# Fitting a nanobody to a siroheme decarboxylase domain

A protein surface that mixes aromatic rings, prolines and acidic side chains poses an awkward chemical problem. A binder gains by covering the greasy parts, but any polar group it strips of water along the way needs a new partner. Here that surface belonged to the siroheme decarboxylase AsnC-like ligand binding domain-containing protein from an unclassified Candidatus Accumulibacter, and the binder was a 116-residue nanobody.

The target sequence, possibly one domain of the full protein: MGGAFVLAAMAVPESDWLRVRAIVDSLPEVAHNYRRESDRNSAFNMWFVLATESAAGIAAAIGRIEERSGLPVFAFPKLREYFVEMKLAVRT

The starting nanobody: QVQLQESGGGLVQAGGSLRLSCAASGNTSSINKTGWYRQAPGKEREFVAGIGDVRTFYADSVKGRFTISRDNAKNTVYLQMNSLKPEDTAVYYCAAFGADYPGLYWGQGTQVTVSS

In silico complex, binder last:
């Protein structure tokens, strides 16, 4: 697996949780699907990594999840840049 | 940084209409999706509607009554709310999600109150 990695998040109502988790887990592109408790100002409670051989595969996977779930997927396409930004913030 | 300003909330009778606006400023080119959430007293914040480059999204409870739209020239997203019901009463929040760092930007919220 070389190519594209994307950190993704969704704000999933509790009544839809099992249905949406099954949709997301059904995709072979999905890795590391985990739940985080949302805080007072954040709605994101479902997090997963999309990993494919290309950026086009990432967009296709996002589209399938959105179409099947009816909920938006929020994507952060540069996982390496995400980690670099976290390291810089910690140093300050 | 992205700043969001909601407007258009208020008091309306059941069956009425309101149009909410969410004006974005700052680094708006980094926004991936914009959406509306709402929170009634004692309830969790829930998704209402969203708009991205390809799709619009609606919660089942508002489909056919609410319409989300975007004016890119004004960096503004609208929520047209028709056939309002008392159960639509909530603080409505605009949210924008950037593609750079996992985080979100929220507006301060605008109160919508629907009386019977």
């Amino acid at each position: 697996m070389g190519g594209a990695f994307v950190l993704a998040a969704m704000a999933v109502p509790e009544s839809d949780w099992l249905r949406v988790r099954a949709i997301v887990d059904s995709l072979p592109e999905v890795a590391h699907n985990y739940r985080r408790e949302s805080d007072r100002n954040s709605a994101f409670n479902m997090w997963f990594v999309l990993a494919t051989e290309s950026a086009a595969g990432i967009a296709a996977a996002i589209g399938r999840i959105e179409e099947r779930s009816g909920l938006p997927v929020f994507a952060f396409p540069k996982l390496r840049e995400y980690f670099v930004e976290m390291k810089l913030a910690v140093r300050t | 940084q992205v700043q969001l300003q909601e407007s258009g909330g208020g008091l309306v009778q059941a069956g009425g209409s309101l149009r909410l606006s969410c004006a974005a400023s700052g680094n708006t080119s980094s926004i991936n999706k914009t959406g509306w959430y709402r929170q009634a007293p004692g309830k969790e914040r829930e998704f209402v509607a969203g708009i991205g480059d390809v799709r619009t999204f609606y919660a089942d409870s508002v489909k056919g009554r609410f319409t989300i739209s975007r004016d890119n020239a004004k960096n503004t997203v609208y929520l047209q709310m028709n056939s309002l019901k008392p159960e639509d009463t909530a603080v409505y929040y605009c949210a924008a999600f950037g593609a750079d760092y996992p985080g979100l930007y929220w507006g301060q919220g605008t109160q919508v109150t629907v009386s019977s």

Structures and outcomes were all computed rather than measured, with each change in binding reflecting how a structure prediction model rated that mutant's interface. A script made each mutation on the best design so far, called the reference. Residues are numbered sequentially along each chain, without an antibody numbering scheme.

## G103→F

The mutation put a phenyl ring on G103, in the nanobody's third binding loop, CDR3. The starting design had no reliable placement on the target, so the glycine had no contacts to assign. The mutant ranked lower. Its placement was also uncertain, leaving no structural explanation.

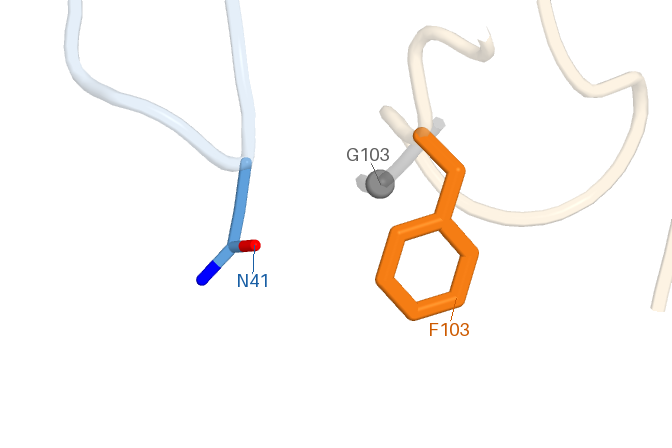
G103→F near target N41, with the old residue in gray, the new side chain in orange and the target in blue. The close-ups each come from a single predicted structure, whose polar contacts are dashed; the text counts only contacts that most of the models share.

## F57→L

In CDR2, aromatic F57, also without defined partners, became the smaller, branched leucine. This was predicted to impair binding, and the starting design stayed the reference. The nanobody still had no settled position, so contacts could not account for the drop.

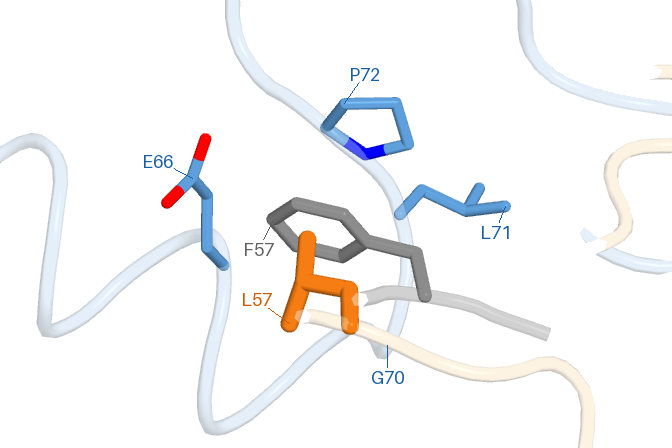
F57→L beside target E66, G70, L71 and P72.

## R55→S

Serine replaced the long, positively charged R55 in CDR2, whose contacts were likewise unknown. The result ranked below the reference. A useful charge may have been lost, but neither design docked reliably enough to show it.

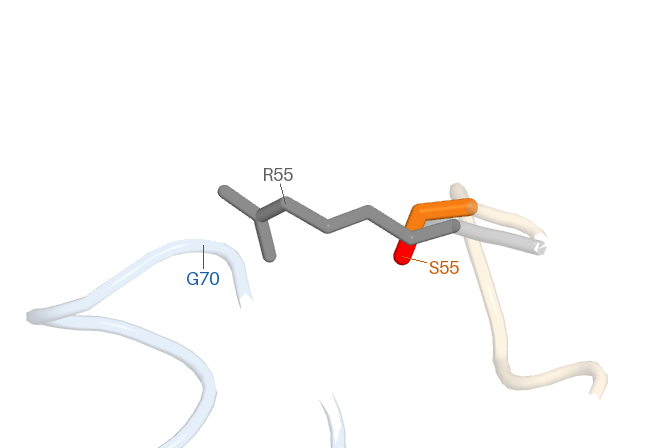
R55→S near target G70, with the old binder laid onto the mutant's pose.

## N32→E

Neutral N32 in CDR1, which had no assignable contacts, became a negatively charged glutamate. The mutant ranked far higher and became the reference.

The nanobody now took a defined position on the target, yet E32 itself made no consistent contact with it. The effect may have been indirect, perhaps through the shape of CDR1 or the orientation of neighboring K33, but the contacts did not explain it.

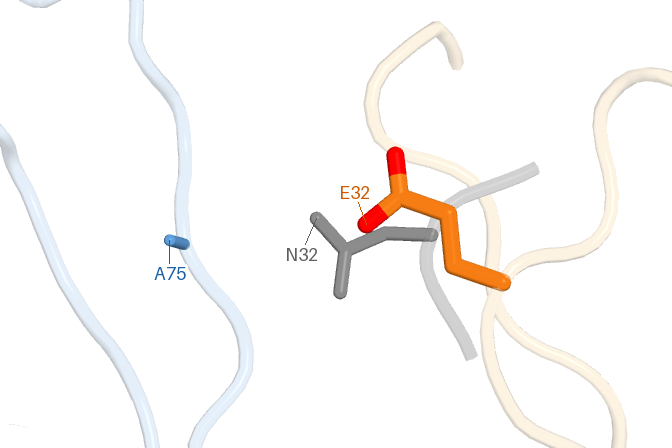
N32→E with target A75.

## F57→T

With the nanobody docked, F57 in CDR2 lay against target E66, L71 and P72. Exchanging it for threonine was predicted to impair binding severely. The mutant could no longer be placed with confidence, which suggested that a short, partly polar side chain covered the target's leucine and proline too poorly.

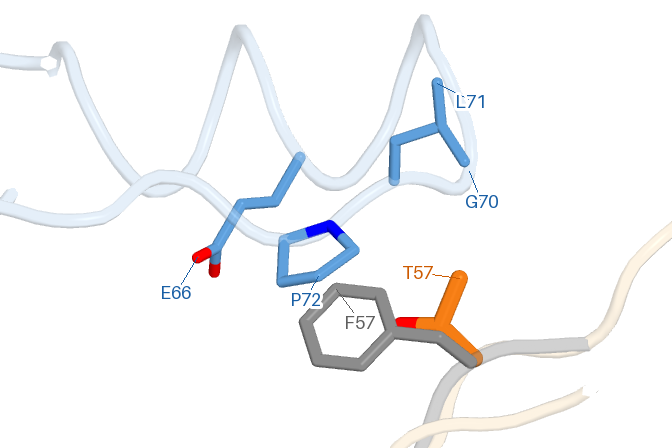
F57→T laid onto the reference's pose, beside target E66, G70, L71 and P72.

## L104→S

Serine replaced L104 in CDR3. The leucine had rested against target F44 and F74, while its backbone hydrogen-bonded to the backbone of target N41. This mutant ranked far lower, and the defined docking was lost. Serine can make the same backbone bond in principle, so the likelier cause was the loss of nonpolar bulk against the two rings.

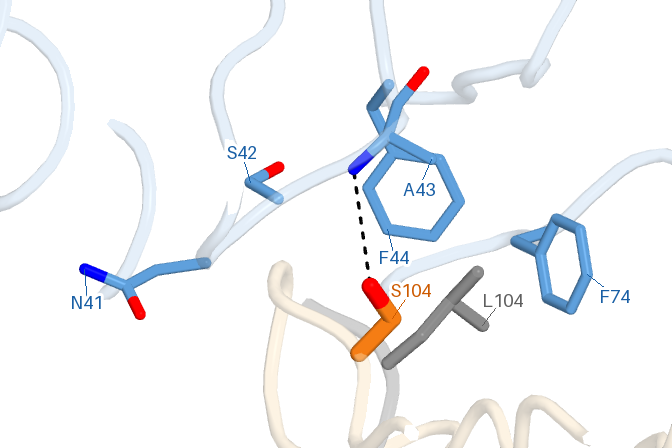
L104→S among target N41, S42, A43, F44 and F74.

## F97→G

F97 in CDR3 contacted three target phenylalanines, F44, F74 and F76, and mutation to glycine removed its side chain entirely. The change was predicted to improve binding and was carried forward with N32→E.

G97 only grazed target F74, but nanobody P102 gained contacts with target W47 and L79. Removing the ring, or freeing the backbone, may have let CDR3 settle more favorably. A residue with several contacts can still be a poor choice for its loop as a whole.

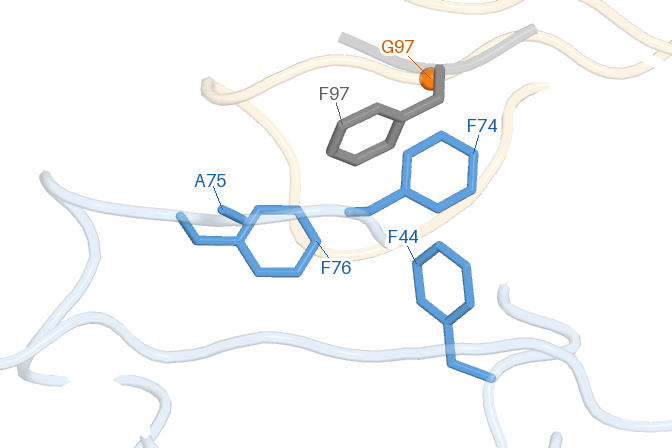
F97→G facing target F44, F74, A75 and F76.

## A99→L

A99 in CDR3 brushed target A75, F76, P77 and L79. Enlarging it to leucine gave a design that ranked lower. L99 pressed against P77 but lost the other light contacts, so the space around the alanine was probably too shallow to accept a larger group.

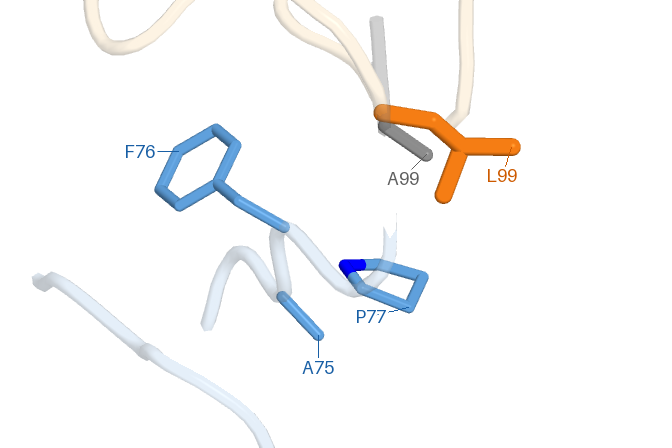
A99→L alongside target A75, F76 and P77.

## L104→F

Phenylalanine replaced CDR3's L104, which in this reference touched target A43, F44 and F74. Predicted binding was impaired. The ring met the same three residues, so the contacts alone gave no reason. Taken with the serine mutant, the result suggested a need for both hydrophobicity and a particular size or shape.

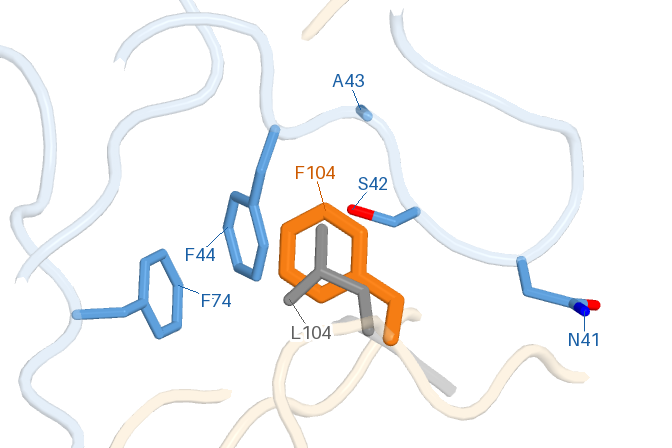
L104→F with target N41, S42, A43, F44 and F74.

## K33→Y

K33 in CDR1 formed a salt bridge with target E66, hydrogen-bonded to the backbone of V73 and lay along P72 and F74. With tyrosine in its place, the nanobody ranked lower.

Y33 kept the contacts with P72 and F74 but made neither polar interaction. Lysine probably suited this mixed spot because its hydrocarbon stem could cover nonpolar surface while its charged tip served both the acid and the backbone.

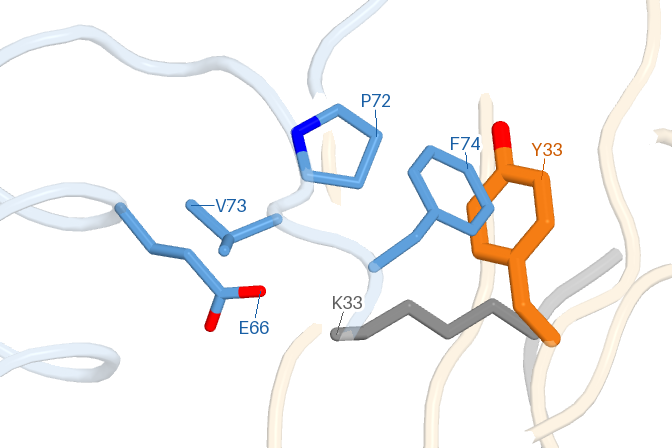
K33→Y next to target E66, P72, V73 and F74.

## Y101→F

This mutation removed the hydroxyl from Y101, a CDR3 residue in light contact with target N41, F76 and L79. The ranking was essentially unchanged, and the reference kept its tyrosine. F101 made only a glancing contact with F76, and the hydroxyl appeared to contribute little in this background.

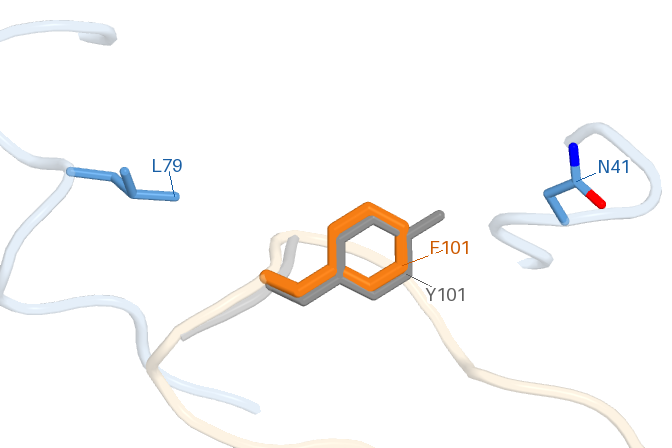
Y101→F near target N41 and L79.

## F57→L with E32 and G97

Leucine again replaced F57 in CDR2, where the ring now sat against target E66, L71 and P72. The mutant ranked higher and became the reference.

L57 kept all three partners. Elsewhere, the nanobody's framework residue E44 gained a contact with target P13 and a hydrogen bond to the backbone of target E14, while nanobody K33 lost its contact with P72. The smaller hydrophobe may have allowed a shift that brought the framework closer. The same mutation had ranked lower in the starting design, so its value apparently depended on the mutations already present.

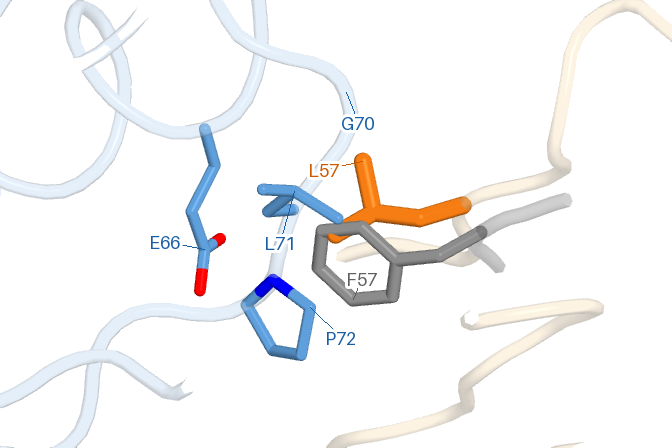
F57→L in the E32/G97 background, with target E66, G70, L71 and P72.

## P102→W

P102 in CDR3 nestled among target W47, F76, L79 and Y82. Substituting tryptophan was predicted to impair binding. Of those partners, W102 retained only L79. The indole was probably too large for the space, and the loop may also have missed proline's backbone constraint.

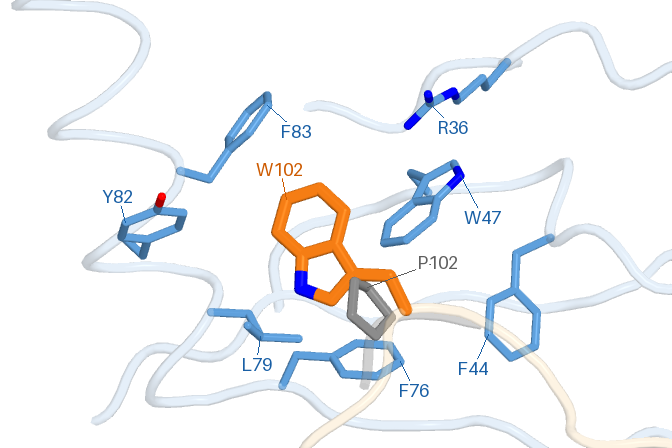
P102→W amid target residues including W47, F76, L79 and Y82.

## R55→G

Glycine replaced R55, which in the reference reached from CDR2 to form a salt bridge with target E66. The design ranked far lower and had no dependable position on the target. Losing the charge pair was a likely cause, though glycine could also have loosened the loop.

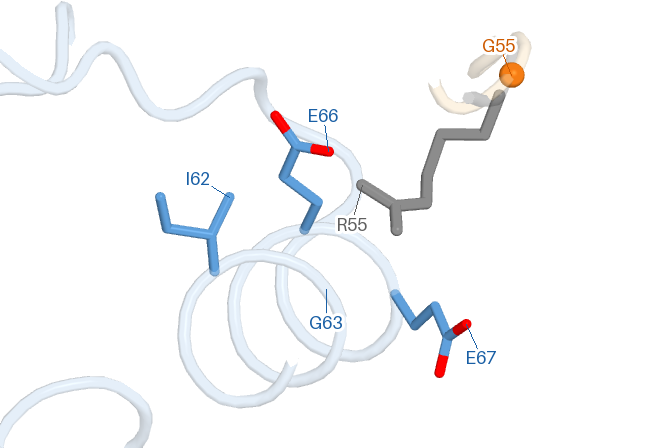
R55→G laid onto the reference's pose, near target I62, G63, E66 and E67.

## R55→L

The same arginine, paired with target E66, was changed to leucine, which has bulk but no charge. This was predicted to impair binding greatly. L55 still touched E66 but could not form a salt bridge. Serine, glycine and leucine had all ranked below arginine, consistent with a need for its positive charge and reach.

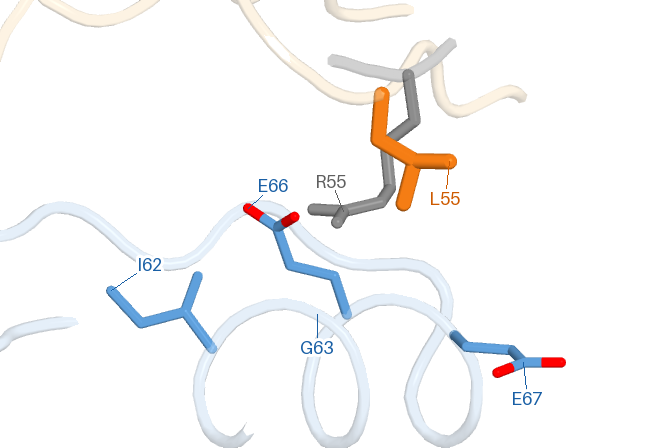
R55→L beside target I62, G63, E66 and E67.

## L57→D

Aspartate replaced L57 in CDR2, where leucine covered target E66, L71 and P72. The mutant ranked far below the reference.

D57 put a negative charge close to that of E66. Nanobody R55 gained packing contacts with target E66 and E67, while P102 lost touch with target Y82. Charge repulsion and the loss of hydrophobic cover probably both contributed, since neutral threonine had also fared very poorly here.

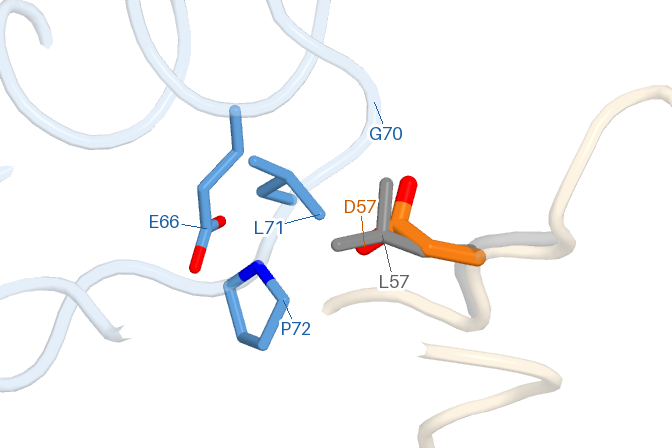
L57→D with target E66, G70, L71 and P72.

## N32→E/F57→L/F97→G

The best design overall carried these three mutations: QVQLQESGGGLVQAGGSLRLSCAASGNTSSIEKTGWYRQAPGKEREFVAGIGDVRTLYADSVKGRFTISRDNAKNTVYLQMNSLKPEDTAVYYCAAGGADYPGLYWGQGTQVTVSS

It ranked far higher than the starting nanobody, with the largest step coming from N32→E. Its predicted interface was moderately confident, and whether it really binds is unknown.

All three binding loops took part, and so did the framework. Nanobody F47 lay against target L71 and P72, while nanobody E44 touched target P13 and hydrogen-bonded to the backbones of E14 and S15 and the side chain of S15. In CDR3, Y101 hydrogen-bonded to the backbone of target N41.

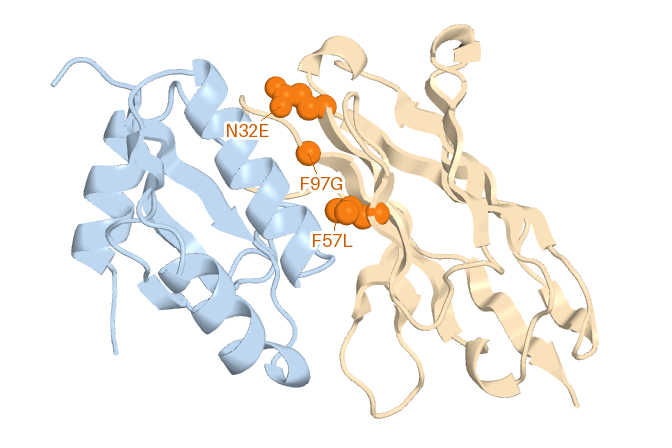
The whole final complex, with the target in pale blue, the nanobody in pale orange and the changes N32→E/F57→L/F97→G as orange spheres.

## What this target wants from a binder

The predictions favored positive charge around target E66, supplied by nanobody K33 and R55. Every uncharged replacement tried at those positions ranked lower. Close by, position 57 needed a hydrophobic side chain over target L71 and P72, with leucine preferred once E32 and G97 were present. Short polar or acidic residues there were strongly disfavored.

On the target's aromatic surface, the predictions favored compact nonpolar residues in CDR3: leucine at 104 against target F44 and F74, proline at 102 among target W47, F76, L79 and Y82, and alanine at 99. Added bulk ranked lower at all three, as did serine at 104, and glycine outranked phenylalanine at 97. Position 101 accepted either tyrosine or phenylalanine.

Glutamate at 32 was strongly favored despite having no steady partner, while the framework contacts of E44 and F47 were never tested by mutation. Overall, the predictions favored a binder that keeps E32, meets target E66 with long basic side chains, and covers the neighboring hydrophobic surface without crowding it.